Target: 7-alpha-hydroxysteroid dehydrogenase from Escherichia coli.

Target sequence: MFNSDNLRLDGKCAIITGAGAGIGKEIAITFATAGASVVVSDINADAANHVVDEIQQLGGQAFACRCDITSEQELSALADFAVSKLGKVDILVNNAGGGGPKPFDMPMARFSPCL

Starting minibinder sequence: PPPDTPVDVEVSPEDRDFVADLLRRAFAAYGSPRRFIRLTIRRRRITVRLAADGNAEEEEIEVD

Co-folded model of the target and the binder:
């Protein structure tokens, strides 16, 4: 349910990778309940869809997108999907892939002019 | 990812504090607090550590 005390991300659009389970799922739900529109990305499409269903049941806005973050093509497709569904991307949470020393560094121009 | 691995977040400077706060809430709700959250702001990377007692350390790193 929408709550004015938690509207810190109202009007913001986010991608969360690895968001089908665990901490990624919790981040996606937390962002959505704070008013963000979220793309829930995971290599497991069913897991991503279930998280989207949970967010929608809470009154939030979310879209699922399967993505293997080790594939540059799939990362590019994820960015395009997010812009198509959300209109922009203000926040990228690089949660998938775990303890790699270098986060995914997609050029910010693909997500949002503001980033 | 392993519990101690940073979660990297790219965000505008305007949203930095809001996003960091919400990530702290998400980590606490999940029950797996992380020592730090890495925020990247226009090629600047900020690491925010959350100690077990809620204290935080910040480390700012500029990335090319």
């Amino acid at each position: 349910m929408f709550n004015s005390d938690n509207l810190r991300l109202d009007g913001k659009c986010a991608i969360i990778t690895g968001a089908g389970a665990g901490i990624g799922k919790e981040i996606a739900i937390t962002f959505a309940t704070a008013g963000a529109s979220v793309v829930v990305s995971d290599i497991n499409a069913d897991a991503a869809n279930h998280v989207v269903d949970e967010i929608q049941q809470l009154g939030g806005q979310a879209f699922a997108c399967r993505c293997d973050i080790t594939s540059e093509q799939e990362l590019s497709a994820l960015a395009d999907f997010a812009v198509s569904k959300l209109g922009k991307v203000d926040i990228l949470v690089n949660n998938a892939g775990g303890g790699g020393p270098k986060p995914f560094d997609m050029p910010m121009a693909r997500f949002s002019p503001c980033l | 990812p392993p519990p101690d691995t940073p979660v990297d977040v790219e965000v505008s400077p305007e949203d930095r504090d809001f996003v960091a706060d919400l990530l702290r809430r998400a980590f606490a709700a999940y029950g797996s607090p992380r020592r730090f959250i890495r925020l990247t702001i226009r090629r600047r990377r900020i690491t925010v550590r959350l100690a077990a007692d809620g204290n935080a350390e910040e480390e700012e790193i500029e990335v090319d």

All structures and binding outcomes here were computed, and none was measured in an experiment.

## Candidate 1: A26Y, R34F, R45Q

The variant with A26Y, R34F and R45Q was predicted to bind less strongly than the starting design, which remained the baseline. A26, on the binder's first helix, had nestled against the target's helical residues E26, I27 and T30. Binder loop residue R34 had only brushed target I23 and N95, and R45, on the third strand, had no lasting contact. The variant could not be placed reliably on the target. Tyrosine may have been too large for the alanine's space, but the substitutions were not tested separately.

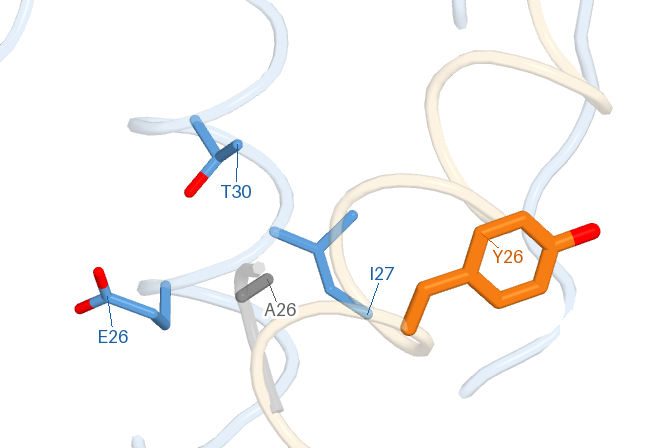
A26Y overlaid on the baseline pose beside target E26, I27 and T30, with the old side chain in gray, the new one in orange and target residues in blue. The close-ups each come from a single predicted structure, whose polar contacts are dashed; the text goes by what most predictions agree on, which may be fewer bonds.

## Candidate 2: P1R, R38H

For P1R with R38H, the computed call was weaker binding, and the baseline stood. P1, at the binder's N-terminus, had grazed target N95, while R38 on the second strand made no consistent contact. No dependable model of the new complex emerged, and such sparse contacts did not explain the loss.

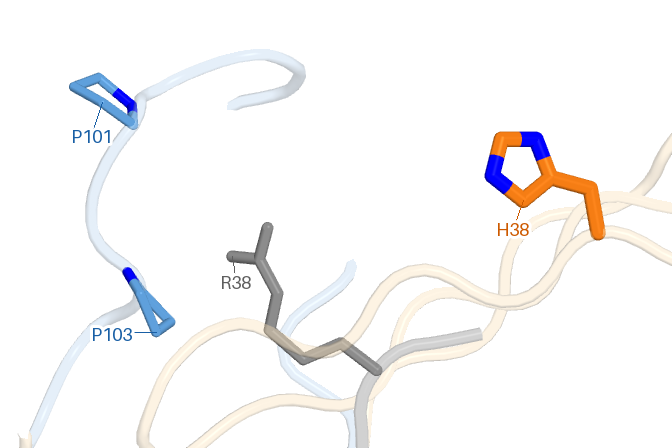
R38H superimposed on the baseline pose, with target P101 and P103.

## Candidate 3: A26G, R34Q

With A26G and R34Q, the binder's predicted hold on the target loosened, and neither was kept. Glycine removed the methyl group that had rested against target E26, I27 and T30, while glutamine removed a charge from a binder loop at the edge of the interface. The variant's position on the target was uncertain. Lost packing and glycine's tendency to destabilize helices were plausible causes, though R34Q could have contributed.

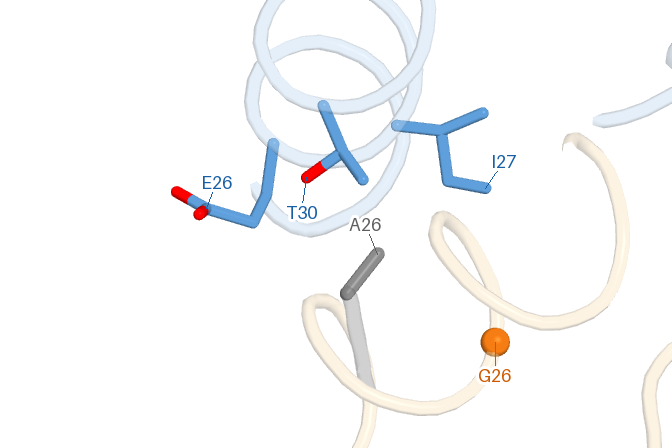
A26G laid onto the baseline pose, next to target E26, I27 and T30.

## Candidate 4: F18Y, A29I

The binder with F18Y and A29I was a weaker predicted hit than the baseline and was set aside. Both positions lay on the first helix, where F18 had leaned on target R8 and A29 on target E26. Tyrosine added a hydroxyl to an already large ring, and isoleucine put a branched side chain where a methyl had been. Without a trustworthy bound structure, neither could be singled out.

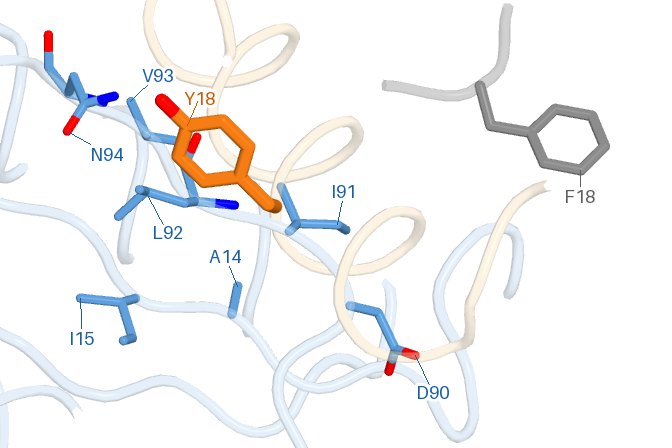
F18Y overlaid on the baseline pose, with target A14, I15 and D90 through N94.

## Candidate 5: E14W, L23V

Engineering in E14W and L23V was predicted to give the target a looser partner, so the baseline was retained. On the binder's first helix, E14 had lightly touched target K12, and L23 had made hydrophobic contact with target I27 and F31. The new contacts could not be established. Valine may have been too short to replace leucine, and tryptophan gave up a negative charge near a lysine.

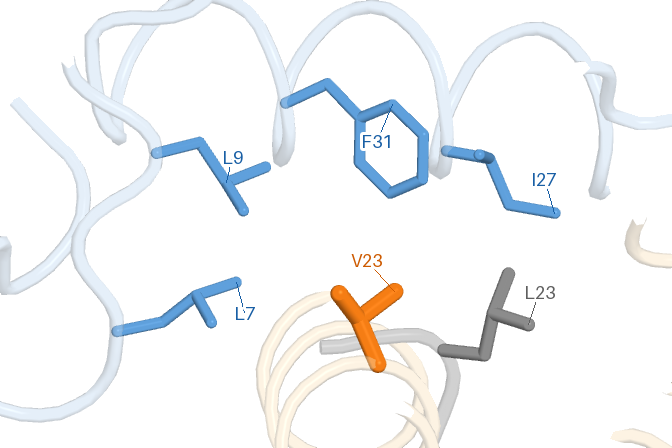
L23V with target L7, L9, I27 and F31.

## Candidate 6: L23G, R25Y

The variant with L23G and R25Y was expected to bind less strongly than the baseline and was dropped. Glycine removed the helix side chain that met target I27 and F31, and tyrosine replaced an arginine that hydrogen-bonded to target N6. The modelling settled on no clear arrangement. Together with candidate 5, this suggested a need for leucine's bulk at binder position 23, although each candidate carried a second substitution.

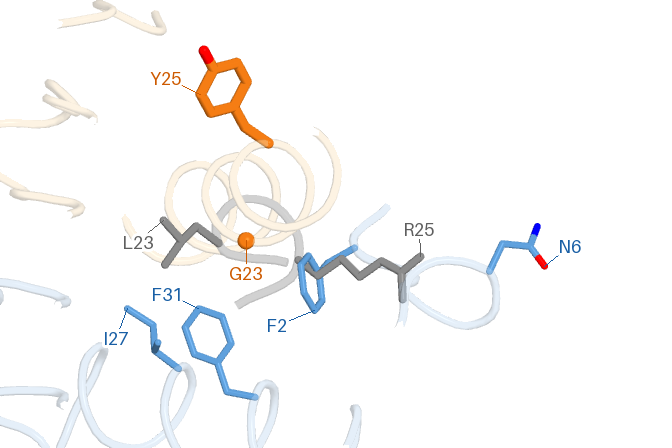
L23G and R25Y with target F2, N6, I27 and F31.

## Candidate 7: V11L

For V11L alone, predicted binding weakened relative to the baseline, and valine stayed. V11 sat in the loop after the binder's first strand, in glancing contact with target D90 and I91. The leucine variant had no reliable placement. The loop may have suited a compact, beta-branched residue, but the contacts offered no firm explanation.

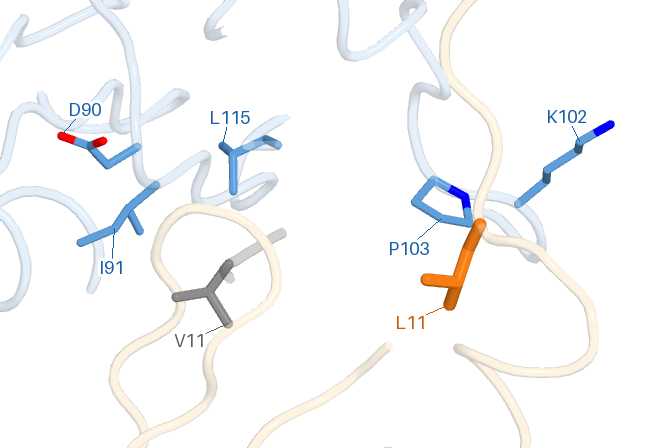
V11L superimposed on the baseline pose, with target D90, I91, K102, P103 and L115.

## Candidate 8: D8T, A26L

With D8T and A26L, the modelled hold on the target loosened, and the baseline did not change. D8, on the binder's first strand, had formed a backbone hydrogen bond with target N94 and lain against target P103. How the variant would sit was unresolved. Leucine may have crowded target E26, I27 and T30, but the loss of aspartate could also have mattered.

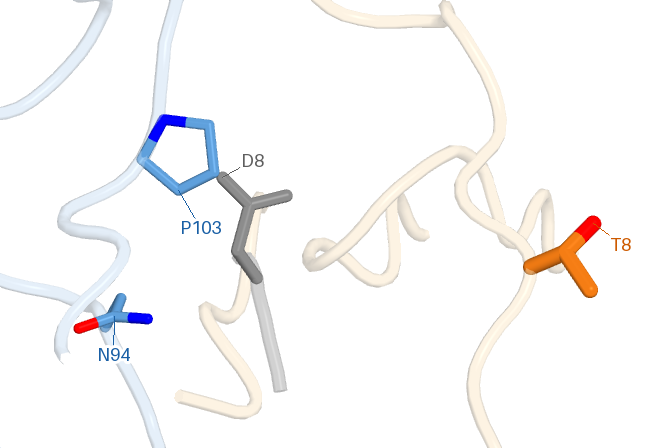
D8T laid onto the baseline pose, beside target N94 and P103.

## Candidate 9: V7I, F18V

The binder with V7I and F18V was a far stronger predicted hit and became the new baseline. On the first strand, I7 kept valine's contact with target N95 and, being one carbon longer, also reached target I23. On the first helix, F18 had rested against target R8, whereas V18 met target L7 and L9.

Binder D21 and L22 also gained contact with target L7, while binder R25 lost its hydrogen bond to target N6. The smaller valine may have let the target's leucine-bearing loop settle closer against the helix, though the gain belonged to the pair of substitutions.

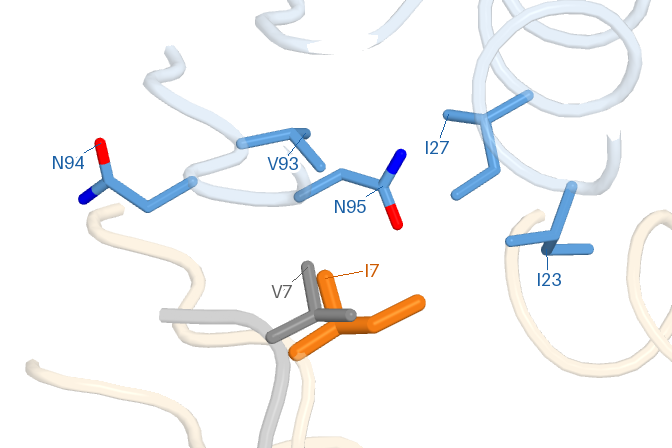
V7I among target I23, I27, V93, N94 and N95.

## Candidate 10: Y30A, F36R

Introducing Y30A and F36R made the binder a tighter predicted partner, and both were carried forward. Y30, late in the first helix, had contacted target G22, I23 and E26, and alanine retained I23 and E26. Binder loop position 36 had no persistent contact with either side chain.

The binder shifted, bringing its F27 against target I27 and its R35 against target I23. Removing the tyrosine ring may have made room for this, although an indirect effect of F36R remained possible.

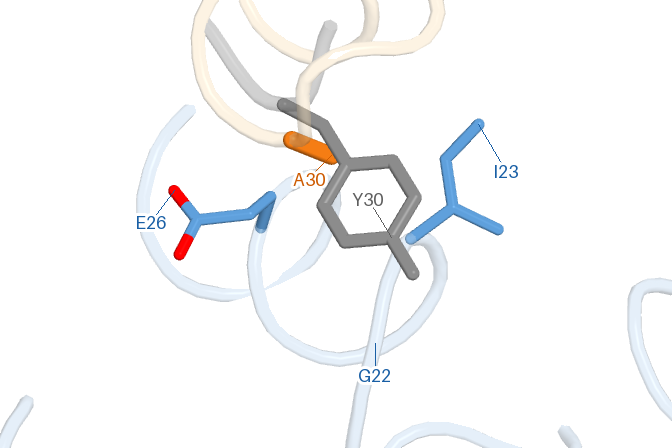
Y30A beside target G22, I23 and E26.

## Candidate 11: R42G

The R42G variant was predicted to bind less strongly than the baseline, so arginine was kept. Neither residue at this second-strand position engaged the target steadily, yet the binder moved. Direct contacts did not account for the result. Glycine is generally unfavorable in strands and may have made the binder's fold less firm.

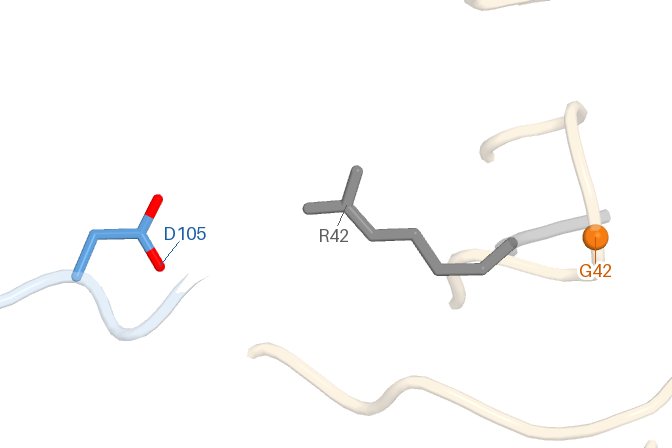
R42G with target D105.

## Candidate 12: D8E, V19L

For D8E with V19L, the computed call was much weaker binding than the baseline, and both were discarded. E8 preserved the strand's backbone hydrogen bond to target N94. On the first helix, L19 kept valine's contact with target I91 and added target F31.

However, binder E10 lost its packing against target L92, and binder V18 lost target L9. Lengthening the two side chains may have displaced their neighbors, so that even chemically conservative changes cost more than the added contact returned.

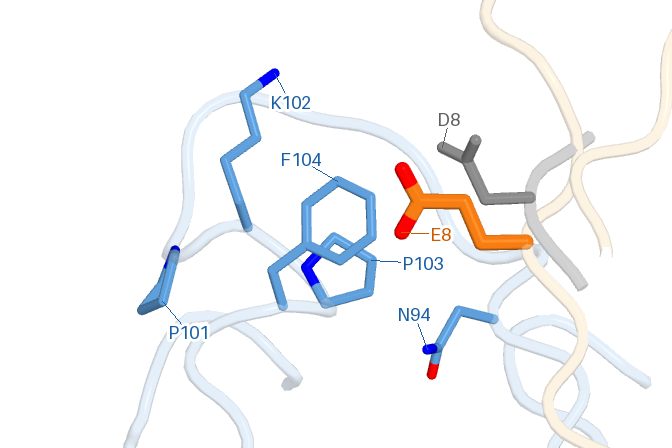
D8E with target N94 and P101 through F104.

## Candidate 13: D8Y, L22Y, A26K

With D8Y, L22Y and A26K, the predicted hold loosened sharply, and none entered the baseline. Y8 retained the backbone bond to target N94. Binder L22 had occupied a largely hydrophobic patch of target L7, L9, T30, F31 and A34, and tyrosine there lost L7 and F31 while picking up R8. Binder K26 formed a salt bridge with target E26 but gave up alanine's contacts with I27 and T30.

As the binder shifted, its V18 left target L7, its A30 left target I23, and its R25 lost a salt bridge to target D5. The larger helix residues probably disrupted a close fit that the new charge pair could not replace.

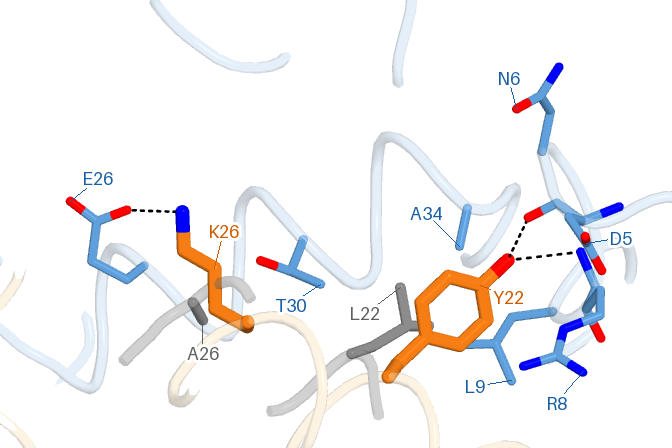
L22Y and A26K with target D5, N6, R8, L9, E26, T30 and A34.

## Candidate 14: D8S

The binder with D8S was a weaker predicted hit than the baseline, and aspartate was retained. The backbone hydrogen bond to target N94 survived, but the binder repositioned and its R42 came against target M108. This single substitution indicated that the side chain at binder position 8 mattered even though the bond ran through the backbone. Aspartate's charge and short reach may both have helped, which would also fit the candidates containing threonine, glutamate or tyrosine there.

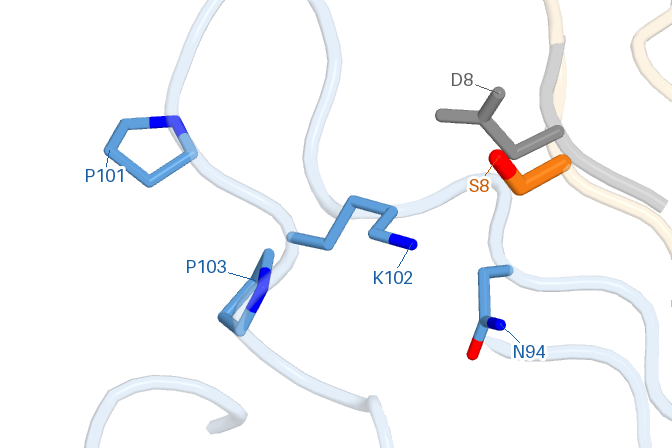
D8S with target N94, P101, K102 and P103.

## Candidate 15: S32V

Building in S32V was predicted to give the target a tighter partner, and this became the baseline. S32, in the loop after the binder's first helix, had skimmed target I23, whereas valine had no stable contact. The pose changed, with binder R25 gaining target T30, binder F27 losing target I27, and binder A30 and R35 losing target I23. These contacts did not readily explain the improvement, which may have come from valine restricting the loop's shape.

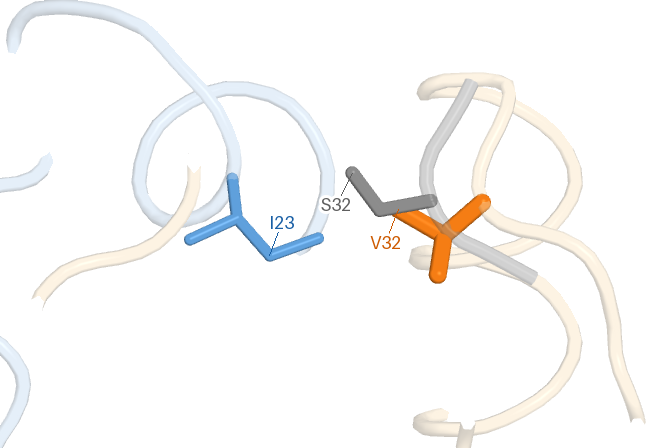
S32V with target I23.

## Candidate 16: E10F, S12P, F27L

The variant with E10F, S12P and F27L was predicted to bind more strongly than the baseline, and all three were adopted. On the first strand, F10 kept the backbone hydrogen bond and packing with target L92. It lost contact with target M108, but also removed a negative charge that had sat close to target D105. In the following binder loop, P12 rested against target D90, which serine had only grazed. On the helix, L27 met target I23 as phenylalanine had.

Binder V19 exchanged target I91 for L9, and binder A30 and V32 gained target I23 as I7 lost it. Relief of charge repulsion and a stiffer loop were both plausible benefits, but no substitution was isolated.

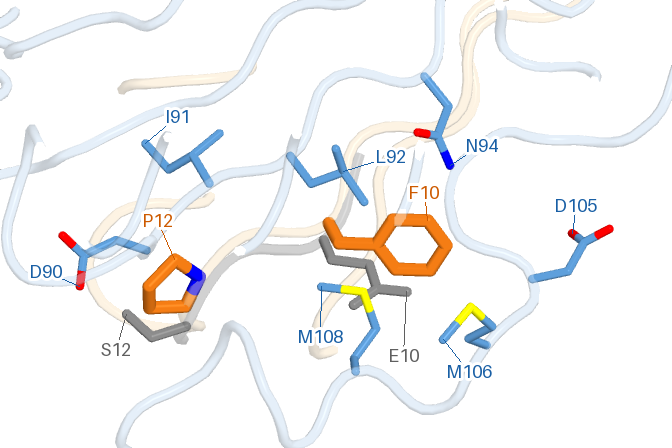
E10F and S12P with target D90, I91, L92, N94, D105, M106 and M108.

## What the predictions favored

Candidate 16 was the best design overall, with far better predicted binding than the start and a confidently modelled interface. It carried V7I, E10F, S12P, F18V, F27L, Y30A, S32V and F36R.

Its sequence: PPPDTPIDVFVPPEDRDVVADLLRRALAAAGVPRRRIRLTIRRRRITVRLAADGNAEEEEIEVD

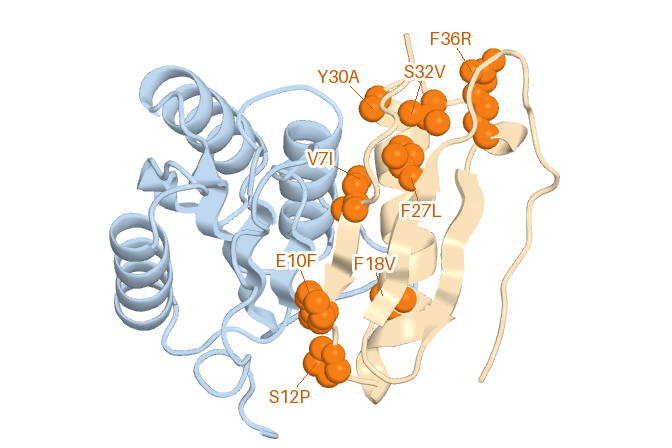
The whole final complex, with the target in pale blue, the binder in pale orange and side chains that differ from the start as orange spheres.

The predictions favored a binder strand running along target L92 to N95, with backbone hydrogen bonds from positions 8 and 10. Branched hydrophobic residues suited binder positions 7 and 9, aspartate was preferred at 8, and the best design had an uncharged, hydrophobic residue at 10 and proline at 12.

On the binder's first helix, they favored modest aliphatic side chains: valines at 18 and 19 against the target's L7 and L9 region, and leucines at 22, 23 and 27 along the target helix from I23 to A34. Alanines at binder positions 26, 29 and 30 appeared to let the helices approach closely. Charged residues bordered this surface, with binder E14 and D15 pairing with target K12, and binder R25 with target D5. Valine was preferred in the binder's loops at 11 and 32.

The predictions argued against glycine at binder position 42 and against replacing D8. With less certainty, since the substitutions came in combinations, they also disfavored enlarging binder V19 or L22, shortening L23, or exchanging A26 for either glycine or a bulky residue.